Client: The target is ethanolamine kinase from Haematococcus lacustris, possibly just one domain of it. What site does the minibinder face?

Target sequence: MAEDAAVKEMGQPPGAESQDVPAVLSDAQLDKLCAEADLFALVSHTFWGIWALVQARYSPIDFDYLEYSAMRWREYHRRKPDTFTAAKQAFLPAA

Starting binder: MSESSSERVERIRSKVEGRKQILRELEEILEEHGTDEFAEFVSSLDSALSSSSAAESVEAILEILDEYF

A model of the two together, with the target as the first chain:
Amino acid sequence: MAEDAAVKEMGQPPGAESQDVPAVLSDAQLDKLCAEADLFALVSHTFWGIWALVQARYSPIDFDYLEYSAMRWREYHRRKPDTFTAAKQAFLPAA
Amino acid sequence: MSESSSERVERIRSKVEGRKQILRELEEILEEHGTDEFAEFVSSLDSALSSSSAAESVEAILEILDEYF
């Protein structure tokens, strides 16, 4: 009863041993996208860190730009090792 | 936790596109007010983001970050 109908209905599960379909992102494809996004987030910390240094020097606005810059650079250095490792593994595999 | 993998990928891609525009604006500010080193760093990043395949962009960005910071 159940086996006969289920086998006929399904035919062959597409994920059983398929390696040809790009319809669903593989774990490797997801790792690449996440590593890329994390790398751009790391770049963003340098961005706002530098921007805040410029603002601290030239802006007349009363805001603690030096503290903001320090927070962005601290996060940059905190995230850099893991972000580099993931990006190298995902995009630059060793031969 | 409620976000699917497809939704996460889309959100990340949207953030990446927005950052390219901001880099160009920062480069102009640094050329007017910043040090040459910061302007060169931002200019190098802008070039890496504008070119080529994802793997080439990633490689260039890693090299730039290691060189400067």
């Amino acid at each position: 009863m159940a086996e006969d109908a289920a086998v006929k209905e399904m035919g062959q599960p597409p994920g059983a041993e398929s390696q040809d379909v790009p319809a669903v992102l593989s774990d490797a494809q997801l790792d690449k996208l996440c590593a890329e996004a994390d790398l751009f987030a790391l770049v963003s910390h340098t961005f706002w860190g530098i921007w805040a240094l410029v603002q601290a020097r030239y802006s007349p606005i009363d805001f603690d730009y030096l503290e903001y810059s320090a927070m962005r650079w601290r996060e940059y250095h905190r995230r850099k090792p893991d972000t580099f490792t993931a990006a190298k593994q995902a995009f630059l595999p060793a031969a | 936790m409620s976000e699917s993998s497809s939704e996460r990928v889309e959100r990340i891609r949207s953030k990446v596109e927005g950052r390219k525009q901001i880099l160009r604006e920062l480069e102009e500010i640094l050329e007017e007010h910043g040090t040459d080193e910061f302007a060169e760093f931002v200019s190098s990043l802008d070039s890496a983001l504008s070119s080529s395949s994802a793997a080439e962009s990633v490689e260039a960005i890693l090299e730039i970050l290691d060189e400067y910071f």

Consultant: A mostly helical surface, rich in nonpolar side chains, which all three binder helices reach. Every structure and outcome here is a computed view of that interface, not a laboratory measurement. I'll flag target residues as such; all others are the binder's.

Client: What does the first round, Ile12Val + Leu23Ser + Asp66Met, do?

Consultant: The modelled interaction gets weaker. Originally Ile12 touches target Ala37, Leu23 meets target Phe47, and Asp66 forms a salt bridge with target Lys80. The variant cannot be placed reliably, so blaming lost nonpolar surface or charge is only a guess. The start remains the working design.

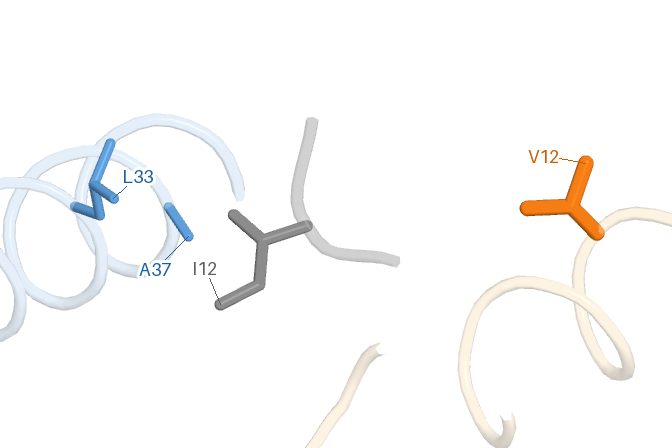
Ile12Val overlaid on the earlier pose near target Leu33 and Ala37, with the old side chain gray, the new one orange and target residues blue. In every panel, a dashed line is a polar contact in that particular model; the text goes by what most predictions agree on, which may be fewer bonds.

Client: And Ile22Arg + Glu59Lys?

Consultant: The predicted interaction is about the same, so neither is kept. Ile22 lies against target Phe47 and Trp48, whereas arginine only grazes the tryptophan. Position 59 touches target Leu92 with either charge, suggesting that this contact uses the side chain's carbon stem.

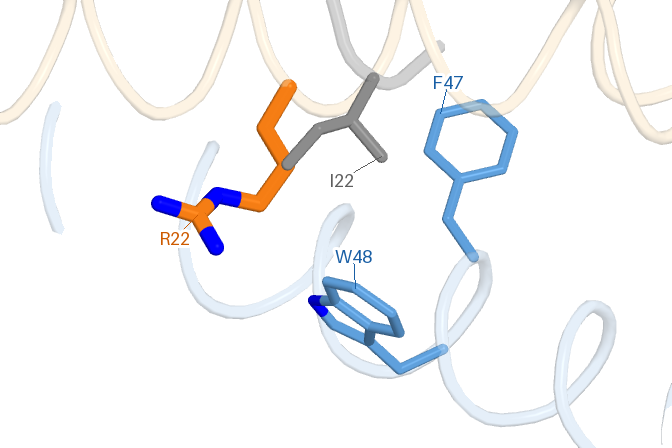
Ile22Arg beside target Phe47 and Trp48.

Client: What about Arg11Ile + Ile12Leu + Ile22Gly + Ala55Glu?

Consultant: The modelled interaction gets stronger, and this becomes the working design. In helix 3, Ala55 hardly reaches the target, but glutamate forms a salt bridge with target Lys32. In helix 1, position 12 moves from target Ala37 to target Leu33 and Cys34. Gly22 gives up its predecessor's aromatic contacts, and position 11 has no lasting partner either way. The charge pair and the leucine's fit may both help, though neither is isolated.

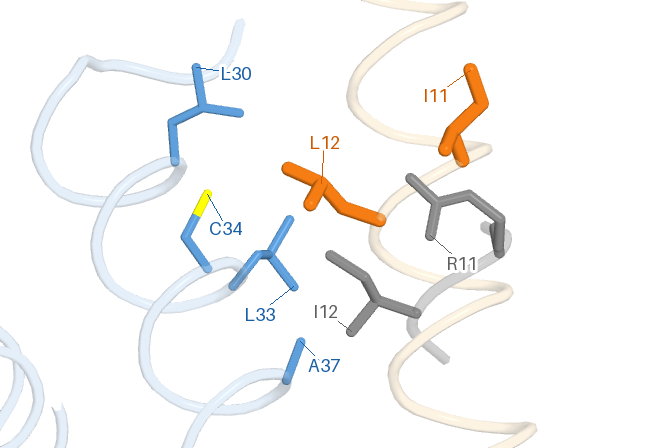
Ile12Leu and Arg11Ile with target Leu30, Leu33, Cys34 and Ala37.

Client: How does Ser2Asn + Arg19Leu + Thr35Ala fare?

Consultant: It makes the modelled interaction much stronger, and all three mutations carry forward. Arg19 lies against target Ala37, Phe40 and Ala41, hydrogen bonding to the backbone of the first. Leucine instead meets target Val43 and Phe47 as the binder shifts, and plausibly suits that greasy stretch better than a charged group. Asn2 also gains target Ala23, Leu45 gains target Val43, and position 35 loses a faint touch on target Val54, so the credit may be shared.

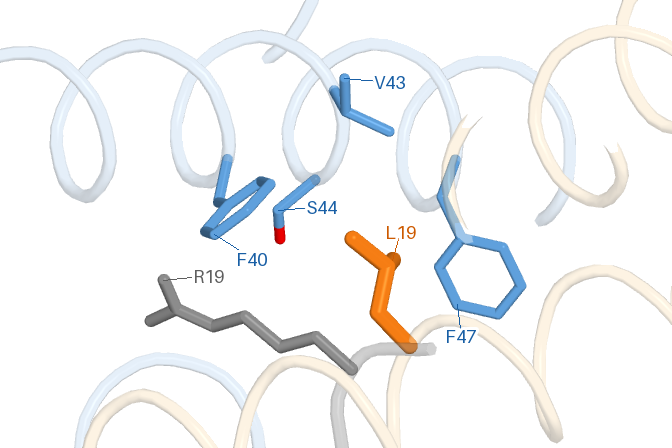
Arg19Leu, with the old binder overlaid on the new pose, near target Phe40, Val43, Ser44 and Phe47.

Client: What happens with Val9Leu + Phe41Gly + Ala54Ile?

Consultant: The modelled interaction becomes much weaker, so the working design stands. Phe41 in helix 2 covers target Thr46 and Ile50; glycine leaves them, and the pose moves. Leu9 keeps target Leu33 but loses target Val21, while Ile54 makes fuller contact with target Glu36 and Phe91. I suspect the missing ring, especially as glycine also tends to destabilize helices.

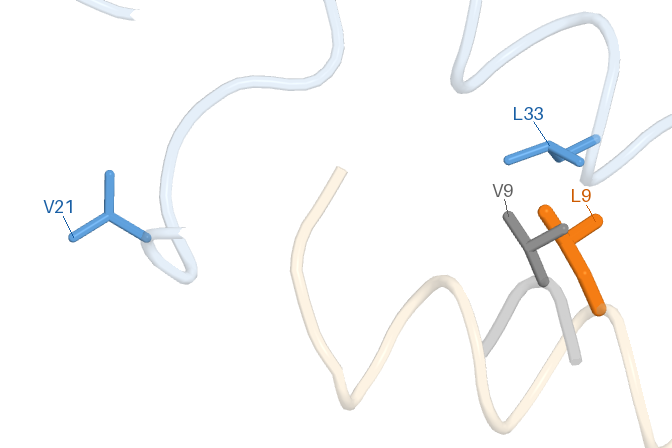
Val9Leu with target Val21 and Leu33.

Client: And Asn2His + Glu10Ala + Leu23Ala?

Consultant: Much weaker in the prediction, and not kept. His2 loses the asparagine's contact with target Ala23, and in the shifted pose Val9 leaves target Val21 and Leu33. Ala23 still reaches target Phe47, and position 10 has no steady partner before or after. The beginning of helix 1 seems to loosen, but which mutation causes that is unclear.

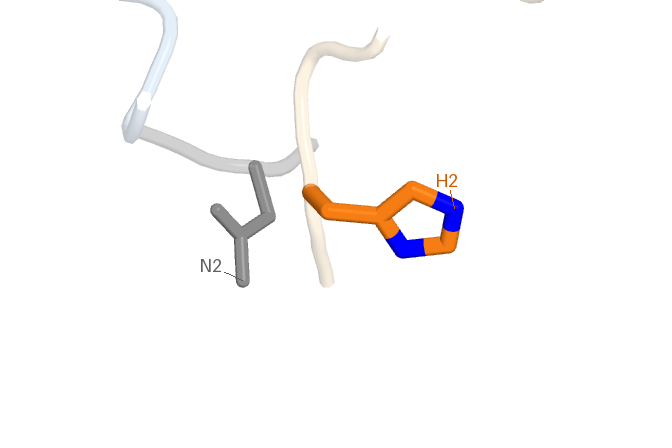
Asn2His, with the old binder overlaid on the new pose and no target residue near enough to draw.

Client: What comes of Asn2Tyr + Lys15Arg + Leu65Met?

Consultant: A far weaker modelled interaction, so the set is dropped. In the working design, Asn2 touches target Ala23, Lys15 grazes target Met10, and Leu65 nestles among target Leu42, Tyr76 and Phe84. The variant has no trustworthy placement, so contacts cannot explain the loss.

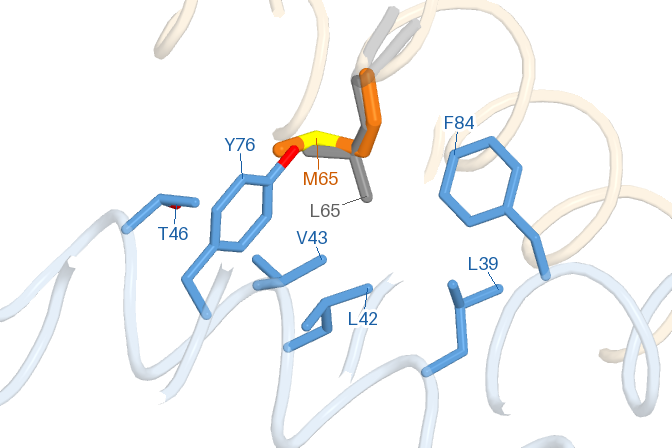
Leu65Met overlaid on the earlier pose, with target residues including Leu42, Tyr76 and Phe84.

Client: How about Met1Ser + Ser14Gln + Ala54Arg?

Consultant: The modelled interaction strengthens, giving a new working design. Ala54 only brushes target Glu36 and Phe91, while arginine forms a salt bridge with the glutamate and rests against the ring. Its long stem and positive tip appear to suit that pairing. Positions 1 and 14 make no lasting contact, so Arg54 is the likeliest contributor, though it is not tested alone.

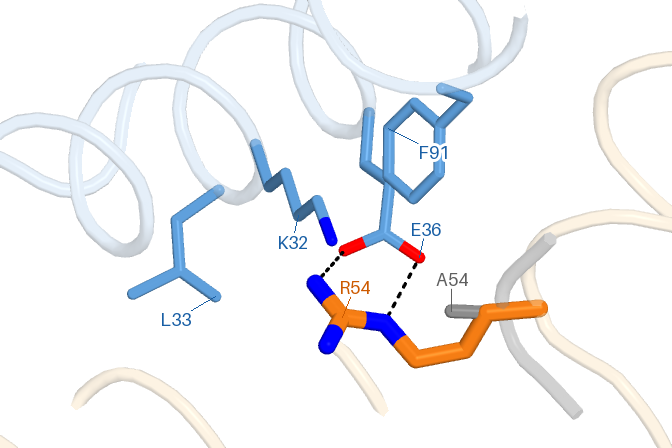
Ala54Arg with target Lys32, Leu33, Glu36 and Phe91.

Client: What does Leu19Ala + Leu26Tyr + His33Met do?

Consultant: It weakens the modelled interaction greatly and is discarded. Beforehand, Leu19 meets target Val43 and Ser44, Leu26 meets target Phe47 and Ile50, and His33 hydrogen bonds to target Tyr58. Alanine may be too small, tyrosine too bulky and methionine a poor hydrogen bonding partner, but no dependable pose emerges to check this.

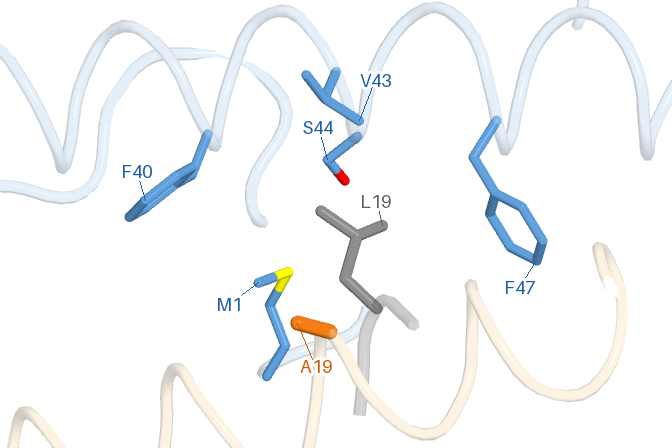
Leu19Ala overlaid on the earlier pose, with target residues including Phe40, Val43, Ser44 and Phe47.

Client: And Val16Gln + Leu19His + Glu59Tyr + Leu62Tyr?

Consultant: Again the predicted interaction is much weaker, and nothing carries forward. Val16, against target Phe40, and Leu19 both become more polar. Tyrosines replace Glu59 beside target Leu92 and Leu62 among target Leu39, Phe84 and Ala87. Polarity or crowding could be responsible; the new arrangement is too uncertain to tell.

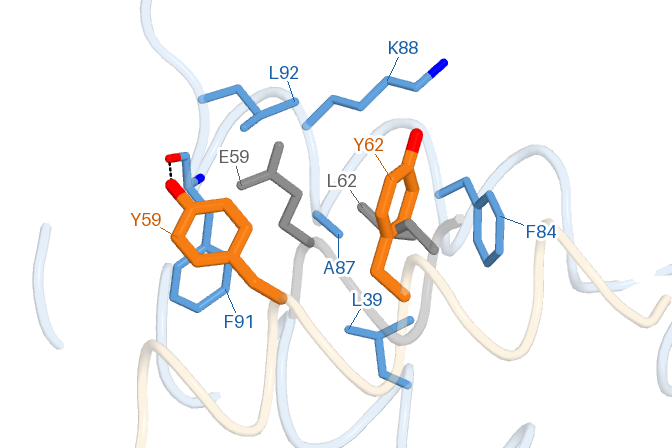
Leu62Tyr and Glu59Tyr with target Leu39, Phe84, Ala87, Lys88, Phe91 and Leu92.

Client: What about Lys15Ile + Val16Lys?

Consultant: The modelled interaction gets stronger, and both join the working design. Lys15 has no steady partner, but isoleucine reaches target Phe40. Lys16 keeps the valine's contact with that ring, presumably through its carbon stem, and Leu19 joins in. Ile61 leaves the ring and Leu23 slips from target Phe47, but fuller cover of target Phe40 by helix 1 may outweigh those losses.

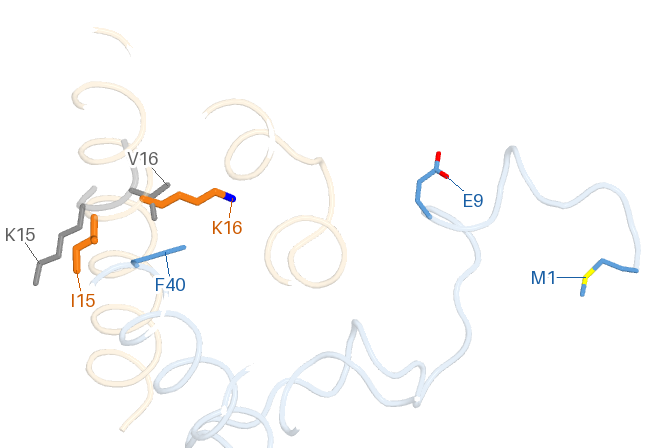
Val16Lys and Lys15Ile with target Met1, Glu9 and Phe40.

Client: How does Arg8Lys + Leu26Ile + Phe41Gly turn out?

Consultant: The modelled interaction is far weaker, so it is set aside. Lys8 settles against target Leu30, which arginine only skims, and Ile26 keeps target Phe47 and Trp51 but loses target Ile50. Gly41 again abandons target Thr46 and Ile50. Two large losses sharing that mutation point toward Phe41, without isolating it.

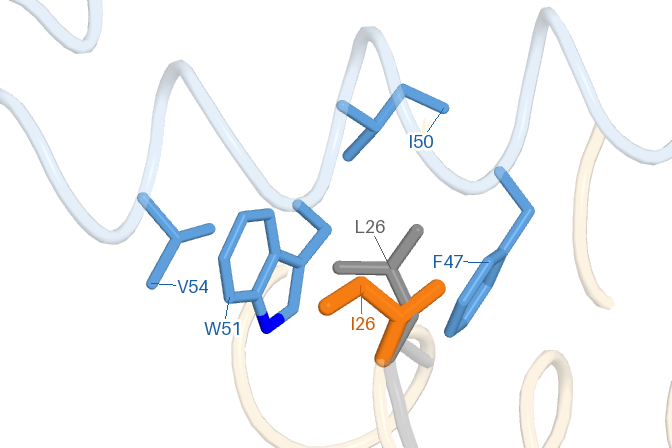
Leu26Ile, with the old binder overlaid on the new pose, near target Phe47, Ile50, Trp51 and Val54.

Client: And Leu26Ile + Phe38Leu + Leu65Phe?

Consultant: Predicted strength is essentially unchanged, and the working design stays. Ile26 trades target Ile50 for target Val54, while Leu38 keeps target Ile50 but loses target Leu53. Phe65 adds target Leu39 and Val43 to the leucine's partners. Gains may offset losses, and the tolerance of Ile26 here casts further suspicion on Gly41 in the previous round.

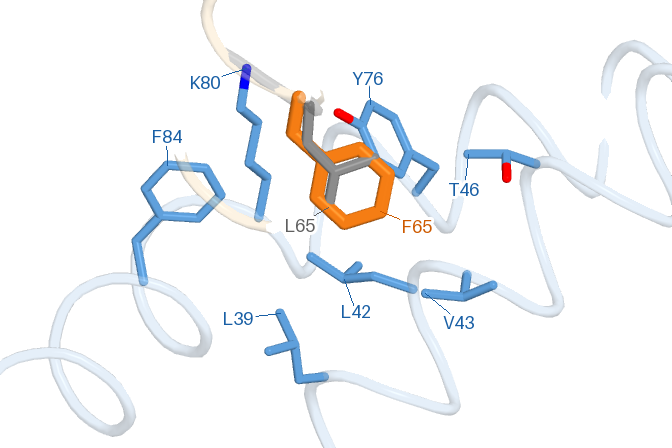
Leu65Phe with target residues including Leu39, Leu42, Val43, Tyr76 and Phe84.

Client: What follows from Leu23Glu + His33Phe + Glu55Asp?

Consultant: A much weaker modelled interaction, with no reliable placement, so none is adopted. Glu23 may put charge near target Val43 and Phe47, which leucine lightly touches. Phenylalanine cannot reproduce the histidine side chain's hydrogen bonding with target Tyr58, and the shorter Asp55 might miss target Lys32. All remain guesses.

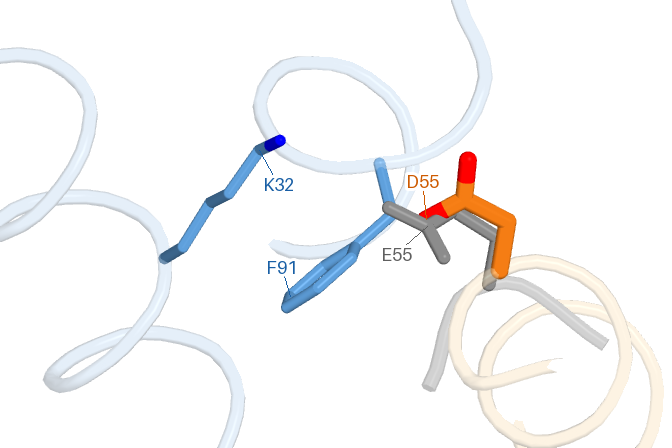
Glu55Asp overlaid on the earlier pose beside target Lys32 and Phe91.

Client: How about Phe38Gln + Leu49Trp + Leu65Tyr?

Consultant: The modelled interaction weakens sharply, and the working design holds. Gln38 loses the ring's contacts with target Ile50 and Leu53, while Trp49 meets target Phe40 just as leucine does. Tyr65 leaves target Leu42 but gains target Val43 and a hydrogen bond to target Thr46. The binder shifts, taking Leu12 off target Leu33 and Phe40. The new bond apparently cannot repay the lost nonpolar contact.

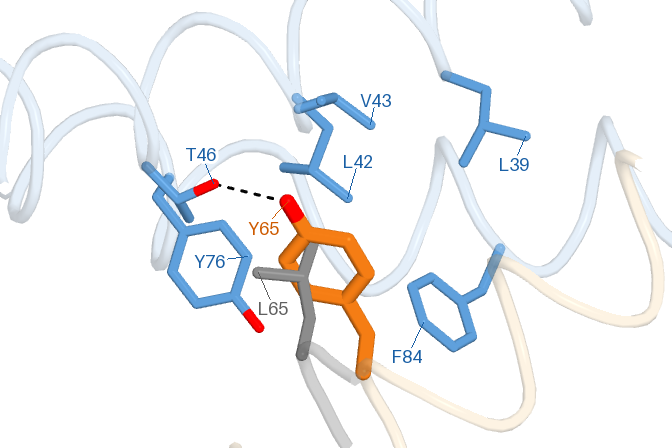
Leu65Tyr with target Leu39, Leu42, Val43, Thr46, Tyr76 and Phe84.

Client: And Asn2Ser + Leu12Val?

Consultant: The modelled interaction stays about level, and neither is kept. Ser2 only brushes target Ala23. Val12 retains target Leu33 and Phe40 but gives up target Glu36 and Ala37, and Glu55 loses its salt bridge. The contacts don't explain why this costs so little.

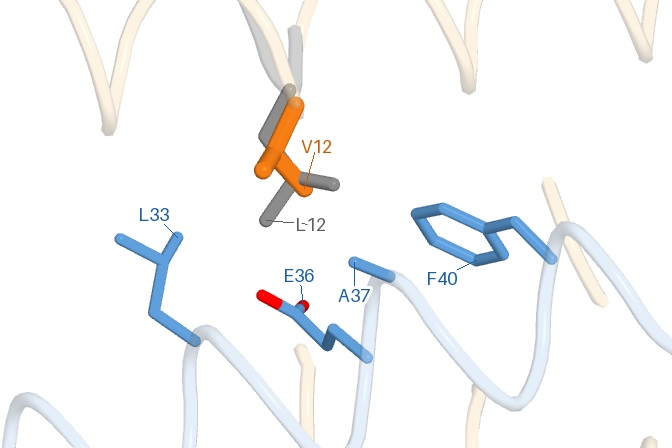
Leu12Val with target Leu33, Glu36, Ala37 and Phe40.

Client: Which design comes out best overall?

Consultant: The working design from round eleven, which also carries the mutations of rounds three, four and eight. Its modelled interaction is much stronger than the start's, and its interface is predicted with confidence.

Its sequence: SNESSSERVEILRQIKEGLKQGLRELEEILEEHGADEFAEFVSSLDSALSSSSREESVEAILEILDEYF

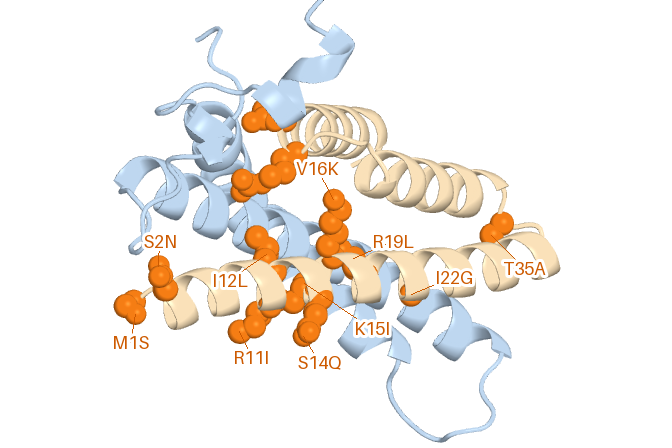
The whole final complex, with the target pale blue, the binder pale orange and side chains that differ from the start as orange spheres.

Client: So what does this target want from a binder?

Consultant: The predictions favor broad nonpolar cover. On helix 1, that means Leu12, Ile15, Leu19 and probably the stem of Lys16 around target Phe40, then an aliphatic residue at 26 against target Phe47 and Trp51. On helix 2, they favor Phe41 and a sizeable nonpolar residue at 38, both over target Ile50. Further along, Val58 and Ile61 meet target Leu39, Leu62 and Leu65 meet target Phe84, and Phe69 meets target Trp73 and Tyr76.

Polar groups are favored where they have partners: His33 with target Tyr58, Arg54 with target Glu36, and Glu55 with target Lys32, although that last bridge seems dispensable. Position 22 looks permissive, and Val12, Ile26, Leu38 and Phe65 are each tolerated in one combination.

The predictions argue against glycine at 41, small or polar residues at 19 and 23, glutamine at 38, and nonpolar replacements for His33. Because every round combines mutations, each of these preferences remains an inference.